# Shaping an antibody Fv against a VRR-NUC domain protein

A methionine in the last helix of the target, a bacterial VRR-NUC domain-containing protein, offers a flexible, hydrophobic side chain amid charged neighbours. The starting antibody Fv sits over this patch.

Target sequence: MTEQKIQKRILRFLKDIGAYPAKIVTGNRAGIPDILACVNGRFVAIEVKVPGKEATKLQDLHLQRIKEAGGVAFVAHGADEVREALMKAGLI

Starting design: VH: QVQLQESGPELVKPGASVKISCKASGYTLTDDAISWVKQSNGKSLEWIGIIFPTADSTNYNQKFKGKATLTVDQASSTAYMQLNSLTSEDSAVYYCVRGIKSLFALAYWGQGTTLTVSS VL: DIVLTQSPSSIYASLGERVTLTCKASQDIRSYLNWFQQKPGKSPKTLIYRSSNLMDGVPSRFSGGGSGQDYSLTISSLEFEDIGIYYCLQDLIAPLTFGGGTRLEIK

Modelled complex:
Amino acid sequence: MTEQKIQKRILRFLKDIGAYPAKIVTGNRAGIPDILACVNGRFVAIEVKVPGKEATKLQDLHLQRIKEAGGVAFVAHGADEVREALMKAGLI
Amino acid sequence: QVQLQESGPELVKPGASVKISCKASGYTLTDDAISWVKQSNGKSLEWIGIIFPTADSTNYNQKFKGKATLTVDQASSTAYMQLNSLTSEDSAVYYCVRGIKSLFALAYWGQGTTLTVSS
Amino acid sequence: DIVLTQSPSSIYASLGERVTLTCKASQDIRSYLNWFQQKPGKSPKTLIYRSSNLMDGVPSRFSGGGSGQDYSLTISSLEFEDIGIYYCLQDLIAPLTFGGGTRLEIK
């Protein structure tokens, strides 16, 4: 399964729960997360990877900085991981 | 086979607090979630909340915020739910329920703890 | 909160009959619908998750289906041990919510 297909499934899930998601195609910085979303008023950022792959050091830095700024940020390999992460954060 | 053993029946007075335990056995733990469910009158079911032990996070049903507090002792593989300021409306059977893999929240049910709040 | 409406509230059926229970959600729940059985005096037992997947050890006469807002549980040939109350549960989003139950009895 390609990363693009995983991203589509995650975007559909986010829409289904009433979030405002956006796929990030181009940013002003390297390594920004693939998906940003507003979920119940919170800034949520998702780095999407195919199963078995991990975030790069740069991608991890962005995720950490988003967390430090008060956002919710994580790596996901599918919609089920996104659902778990949002539930852990109290957003769904 | 996963087994959840809850503490025994409780009879308490209004205004008191109670702490119900839920001990897991046969269970490999790191990412397991534990939910708590209230069953009133042998039928009406309400989800109280969920605790993720390794993430040290909880998500409560808004109806039970301030009423219920969920904790876990990972060393003993025991989850706890404390109920405060008890009234007769809190009389019910309370279940702990283990989720498996983040795909679904309520997979394996404990035997239930009957709480009776009598005046 | 997502409301689950179960129907019928009671079923009286004979051994060997095919029985179908329904659960309607107040919004699309994307097959995040589970079924569990509660026998009299017992704790619940989860039968089906994600609309159609049987838990281990659940007899193959049980099946689940549906999508969107409309879901069903079918027992292909009713057995005496199937007496009890059947509940649906959505776990798409918190708060997790339950249907009111369908009571299944033998004629």

Every structure and binding change here is computed rather than measured. Residues are numbered sequentially along each chain, without an antibody numbering scheme. Each candidate is built from, and compared with, the baseline: the best design so far.

## Candidate 1

Is the light-chain L92W and A94V variant predicted to outperform the baseline? No, it falls far short.

In CDR-L3, L92 packs against target F13 and I17, while A94 grazes target M87 and I92. With both enlarged, no reliable pose emerges. Crowding is plausible, but neither swap can be singled out.

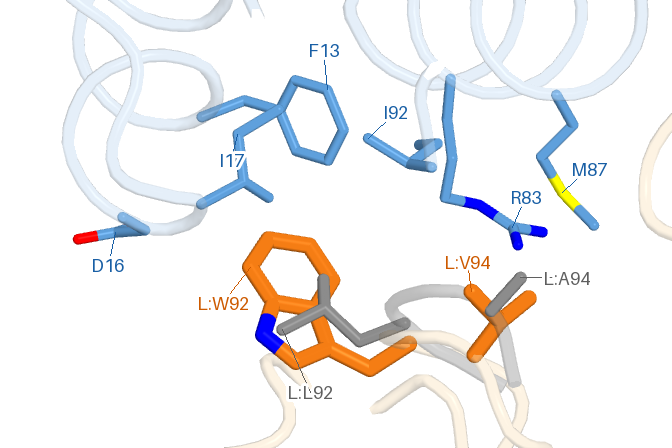
Light-chain L92W and A94V near target F13, I17, M87 and I92, with old side chains gray, new ones orange and target residues blue. These views use one predicted model apiece and draw its polar contacts as dashes; the discussion ignores those that don't recur across predictions.

## Candidate 2

Would light-chain Y32P with R50F be expected to bind less well? Yes, far less well.

Y32 in CDR-L1 hydrogen-bonds to target D80 and rests against target R83, and R50 in CDR-L2 forms a salt bridge with D80. Neither new side chain can supply those polar bonds, which may explain why the placement becomes uncertain.

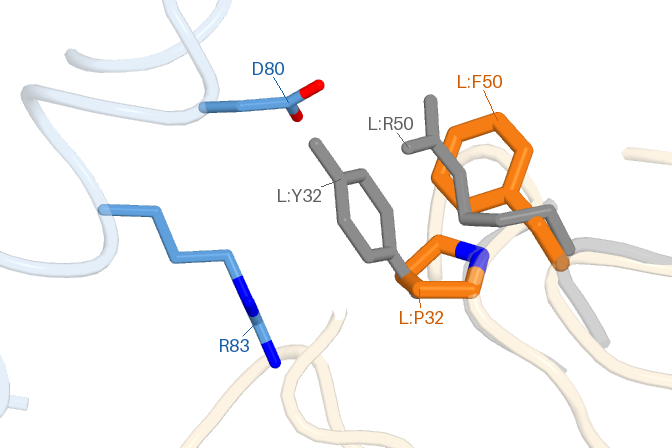
Light-chain Y32P and R50F, overlaid on the earlier pose, with target D80 and R83.

## Candidate 3

Does heavy-chain N59L with light-chain Y32K weaken predicted binding? Yes, by a wide margin.

N59 in CDR-H2 hydrogen-bonds to the backbone of target M87 and I92, which leucine's side chain cannot do. Lysine replaces the Y32 ring with a positive charge near target R83. Either change could be behind the lack of a dependable pose.

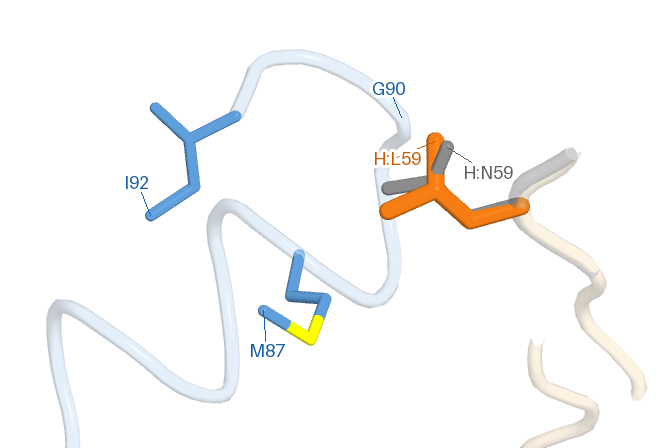
Heavy-chain N59L, overlaid on the earlier pose, with target M87, G90 and I92.

## Candidate 4

Which way does predicted affinity move with heavy-chain S102K and light-chain A94S? It stays about level.

In CDR-H3, S102 hydrogen-bonds to target E84, whereas lysine only brushes target D80. The new light-chain serine packs on target M87 and hydrogen-bonds to the backbone of target I92. Loss and gain may cancel, and the baseline stays.

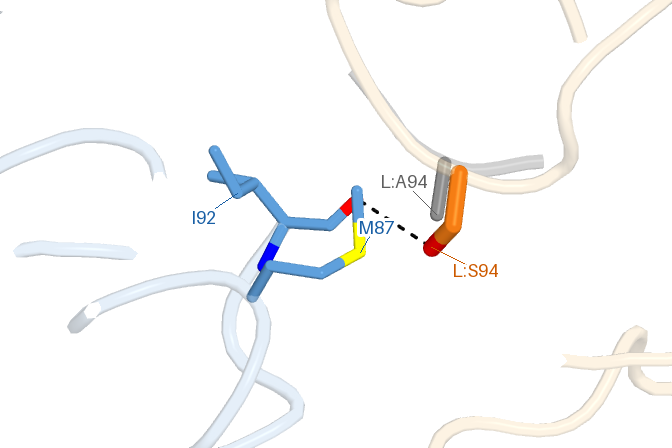
Light-chain A94S beside target M87 and I92.

## Candidate 5

Does light-chain I93L outperform the baseline in the prediction? No, they perform alike.

Both side chains pack against target I17 and I92, suggesting that this hydrophobic spot accepts either branching pattern. Isoleucine stays.

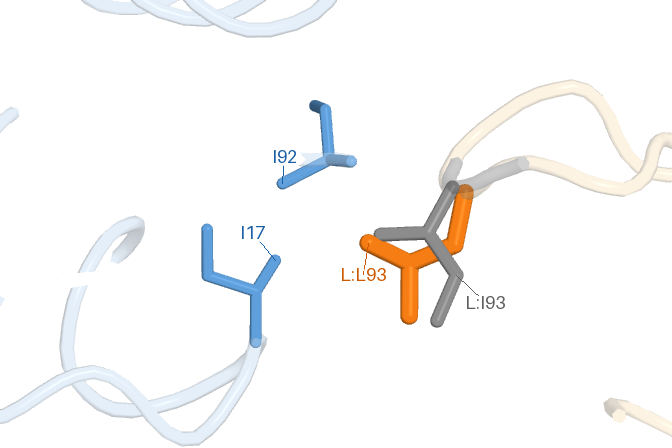
Light-chain I93L with target I17 and I92.

## Candidate 6

Would heavy-chain I50T be expected to bind less well? Yes, less well.

I50 in CDR-H2 lies against target M87. Threonine is smaller and more polar, probably a poorer cover for methionine, and the variant cannot be placed with confidence.

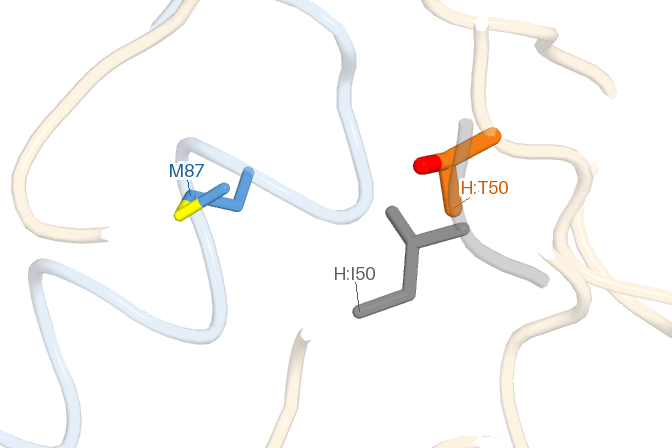
Heavy-chain I50T beside target M87.

## Candidate 7

Does heavy-chain L103D with light-chain R30Y bind less well in the model? No, it binds better and becomes the baseline.

R30 in CDR-L1 forms a salt bridge with target D16 but sits near the like charge of target R12. Tyrosine removes that repulsion, hydrogen-bonds to D16 and packs on target F13. In CDR-H3, L103 leans on target D80, while aspartate finds no steady partner.

Elsewhere, heavy-chain F104 reaches target K88, and heavy-chain I50 and N59 lose contacts with target M87. Tyrosine offers the clearer rationale, but the credit belongs to the pair.

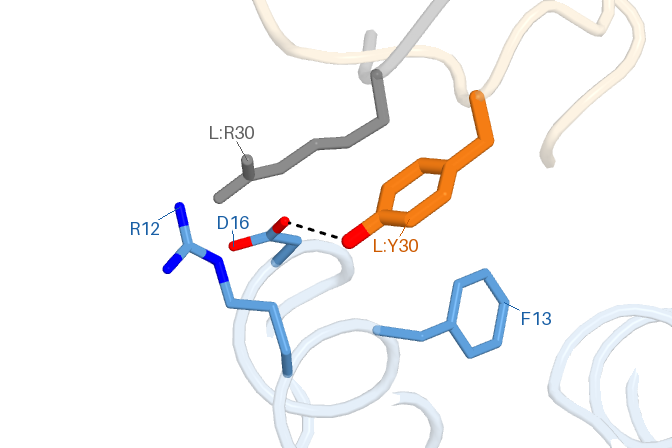
Light-chain R30Y with target R12, F13 and D16.

## Candidate 8

Where does predicted affinity go with heavy-chain F52I? It hardly moves.

F52 in CDR-H2 covers target M87 and K88, which isoleucine only skims. Heavy-chain F104 also loses contact with target R83, but light-chain D28 gains a salt bridge with target R12, perhaps compensating. Phenylalanine stays.

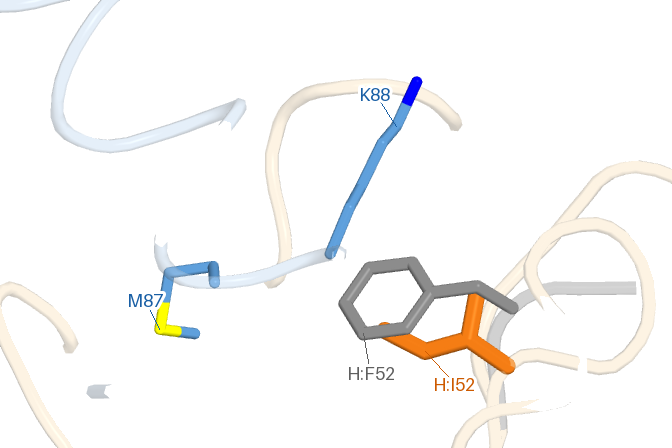
Heavy-chain F52I with target M87 and K88.

## Candidate 9

Is heavy-chain F52R predicted to beat the baseline? No, it underperforms.

Arginine still touches target M87 but leaves K88, possibly repelled by its charge. Light-chain L92 gains packing on target I17, yet heavy-chain F104 pulls away from target R83, E84 and M87. Since isoleucine is tolerated, a nonpolar side chain seems to matter more than a ring.

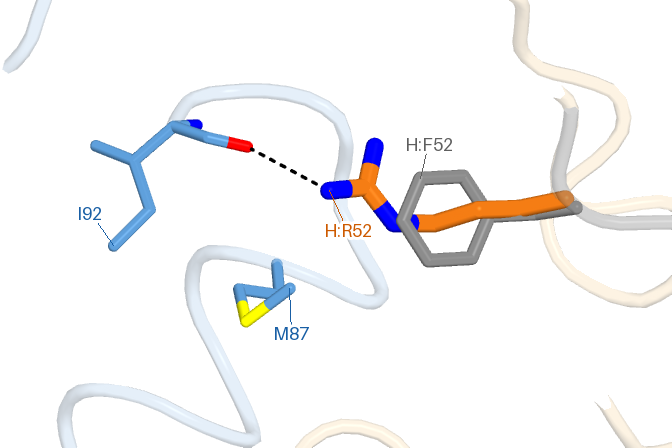
Heavy-chain F52R with target M87 and I92, the old binder overlaid on the new pose.

## Candidate 10

Would light-chain Y30F be expected to bind less well? Yes, it would.

Phenylalanine touches target D16 but loses tyrosine's hydrogen bond to it and the packing on target F13. New contacts with target M87 elsewhere do not make up the difference. Only a hydroxyl separates these residues, so it probably helps anchor the ring.

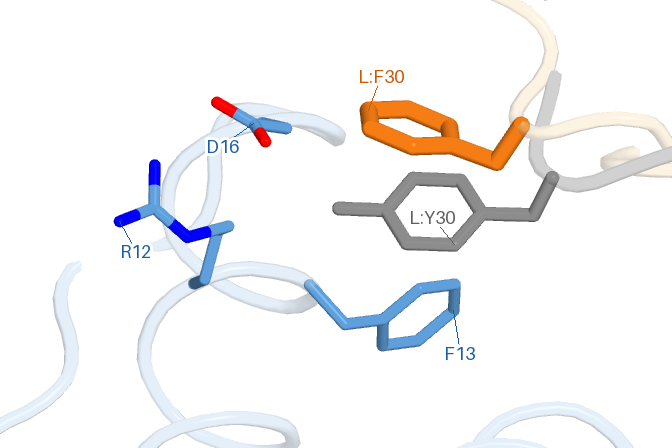
Light-chain Y30F with target R12, F13 and D16.

## Candidate 11

Does light-chain L96F lower predicted binding? No, it binds better and is carried forward.

L96 in CDR-L3 scarcely reaches target M87, whereas the larger ring packs against it. Aromatic rings suit methionine's polarizable sulfur. The salt bridge between light-chain D28 and target R12 also appears, but it brings no net gain in candidate 8, so packing is the likelier cause.

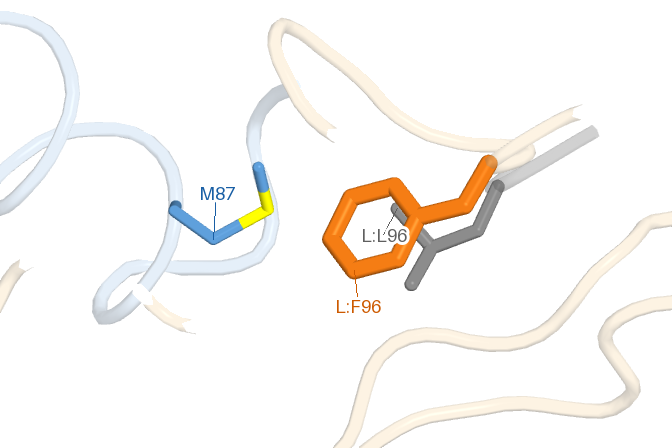
Light-chain L96F beside target M87.

## Candidate 12

Which way does modelled affinity move with heavy-chain S57F? Downward.

S57 in CDR-H2 hydrogen-bonds to the backbone of target K88. Phenylalanine trades that for packing on target A89 and G90, apparently a poor exchange, even with a new hydrogen bond from light-chain Q27 to the backbone of target D16.

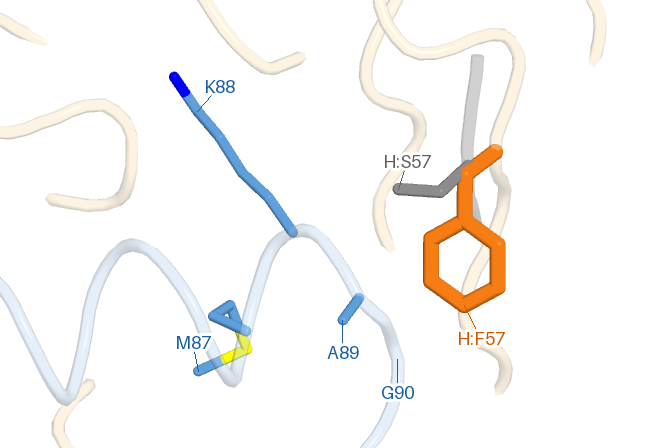
Heavy-chain S57F with target M87, K88, A89 and G90.

## Candidate 13

Is light-chain D91S predicted to outperform the baseline? Yes, and it becomes the new one.

D91 in CDR-L3 forms a salt bridge with target R83 in the starting design, but by now only its backbone hydrogen bond remains. Serine keeps that bond, and light-chain Q27 gains one to the backbone of target D16. Shedding a charge without a partner may reduce the cost of displacing water.

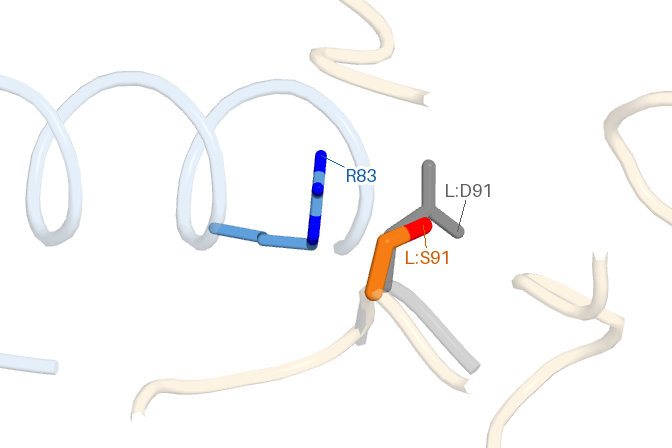
Light-chain D91S beside target R83.

## Candidate 14

Would heavy-chain D31L with light-chain S91N be expected to bind less well? No, it would bind better, and both swaps are kept.

Heavy-chain position 31, in CDR-H1, has no steady target contact before or after. Light-chain N91 keeps the backbone bond to target R83, while heavy-chain S102 shifts from packing on target E84 to hydrogen-bonding with it. These contacts do not clearly explain the gain or assign it to either swap.

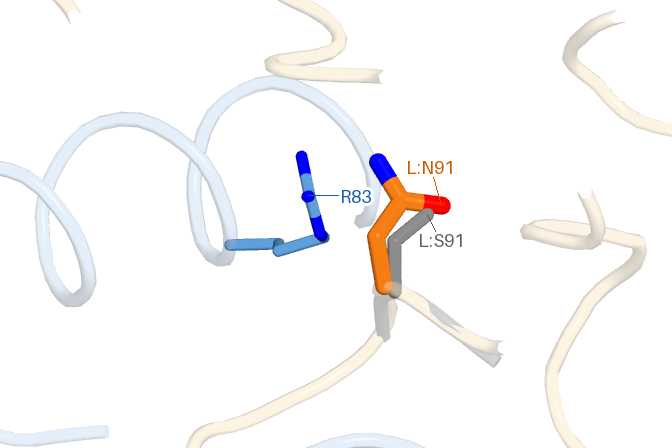
Light-chain S91N beside target R83.

## Candidate 15

Does heavy-chain S57D bind less well in the prediction? Yes, less well.

Aspartate touches target K88 without forming a salt bridge, and serine's bond to the K88 backbone disappears. Like phenylalanine, it lacks a side-chain hydrogen donor, which this spot seems to need.

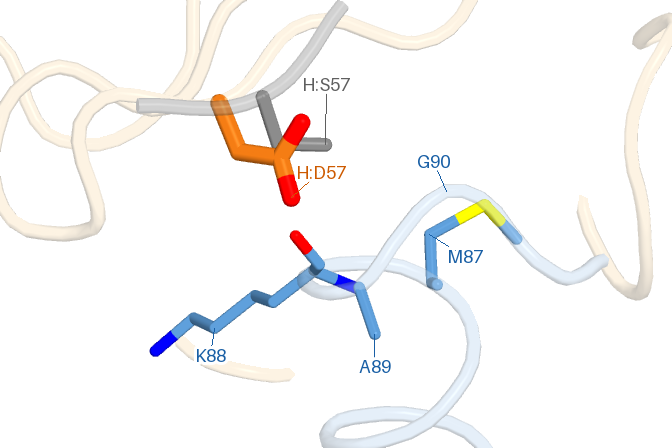
Heavy-chain S57D with target M87, K88, A89 and G90.

## Candidate 16

Where does predicted affinity go with light-chain Y30I? Sharply downward.

Isoleucine keeps contact with target F13 but loses both packing and hydrogen bonding to target D16. Despite some new packing elsewhere, light-chain D28 loses its salt bridge to target R12, and heavy-chain S102 its backbone bond to target R83. Tyrosine's reach and hydroxyl both seem to count.

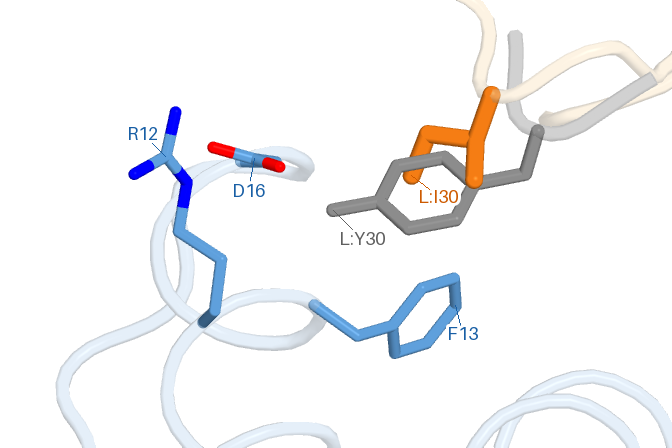
Light-chain Y30I with target R12, F13 and D16.

## What this target wants from a binder

The best design is candidate 14, with heavy-chain D31L and L103D and light-chain R30Y, D91N and L96F. It has a confidently modelled interface and is predicted to bind far better than the start.

Final design: VH: QVQLQESGPELVKPGASVKISCKASGYTLTLDAISWVKQSNGKSLEWIGIIFPTADSTNYNQKFKGKATLTVDQASSTAYMQLNSLTSEDSAVYYCVRGIKSDFALAYWGQGTTLTVSS VL: DIVLTQSPSSIYASLGERVTLTCKASQDIYSYLNWFQQKPGKSPKTLIYRSSNLMDGVPSRFSGGGSGQDYSLTISSLEFEDIGIYYCLQNLIAPFTFGGGTRLEIK

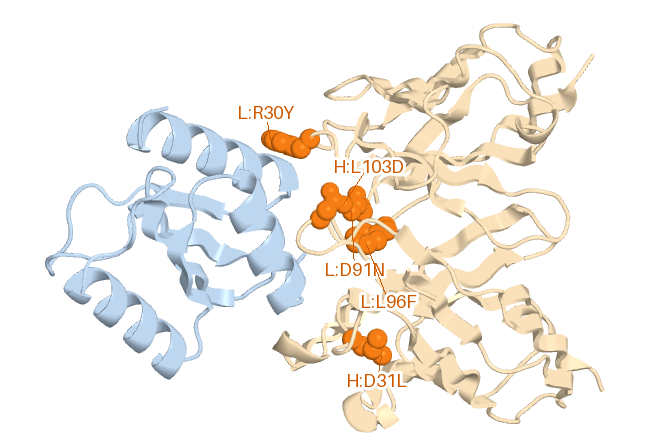
The final complex, with the target pale blue, the binder pale orange and side chains that differ from the start as orange spheres.

The predictions favor hydrophobic cover for target M87, supplied by light-chain F96 and heavy-chain F52 and F104. Target I17 and I92 accept isoleucine or leucine at light-chain position 93.

Around this core, they favor well-placed polar groups: light-chain Y30 for target F13 and D16, and heavy-chain S57 for the backbone of target K88. Light-chain Y32 and R50 hold target D80, though both are changed only alongside other swaps. Target R83 bonds to the backbones of CDR-L3 and CDR-H3, and a neutral polar residue suits light-chain position 91.

The predictions argue against threonine at heavy-chain position 50, arginine at heavy-chain position 52, enlarging light-chain positions 92 and 94 together, and giving up the hydroxyl of light-chain Y30 or heavy-chain S57.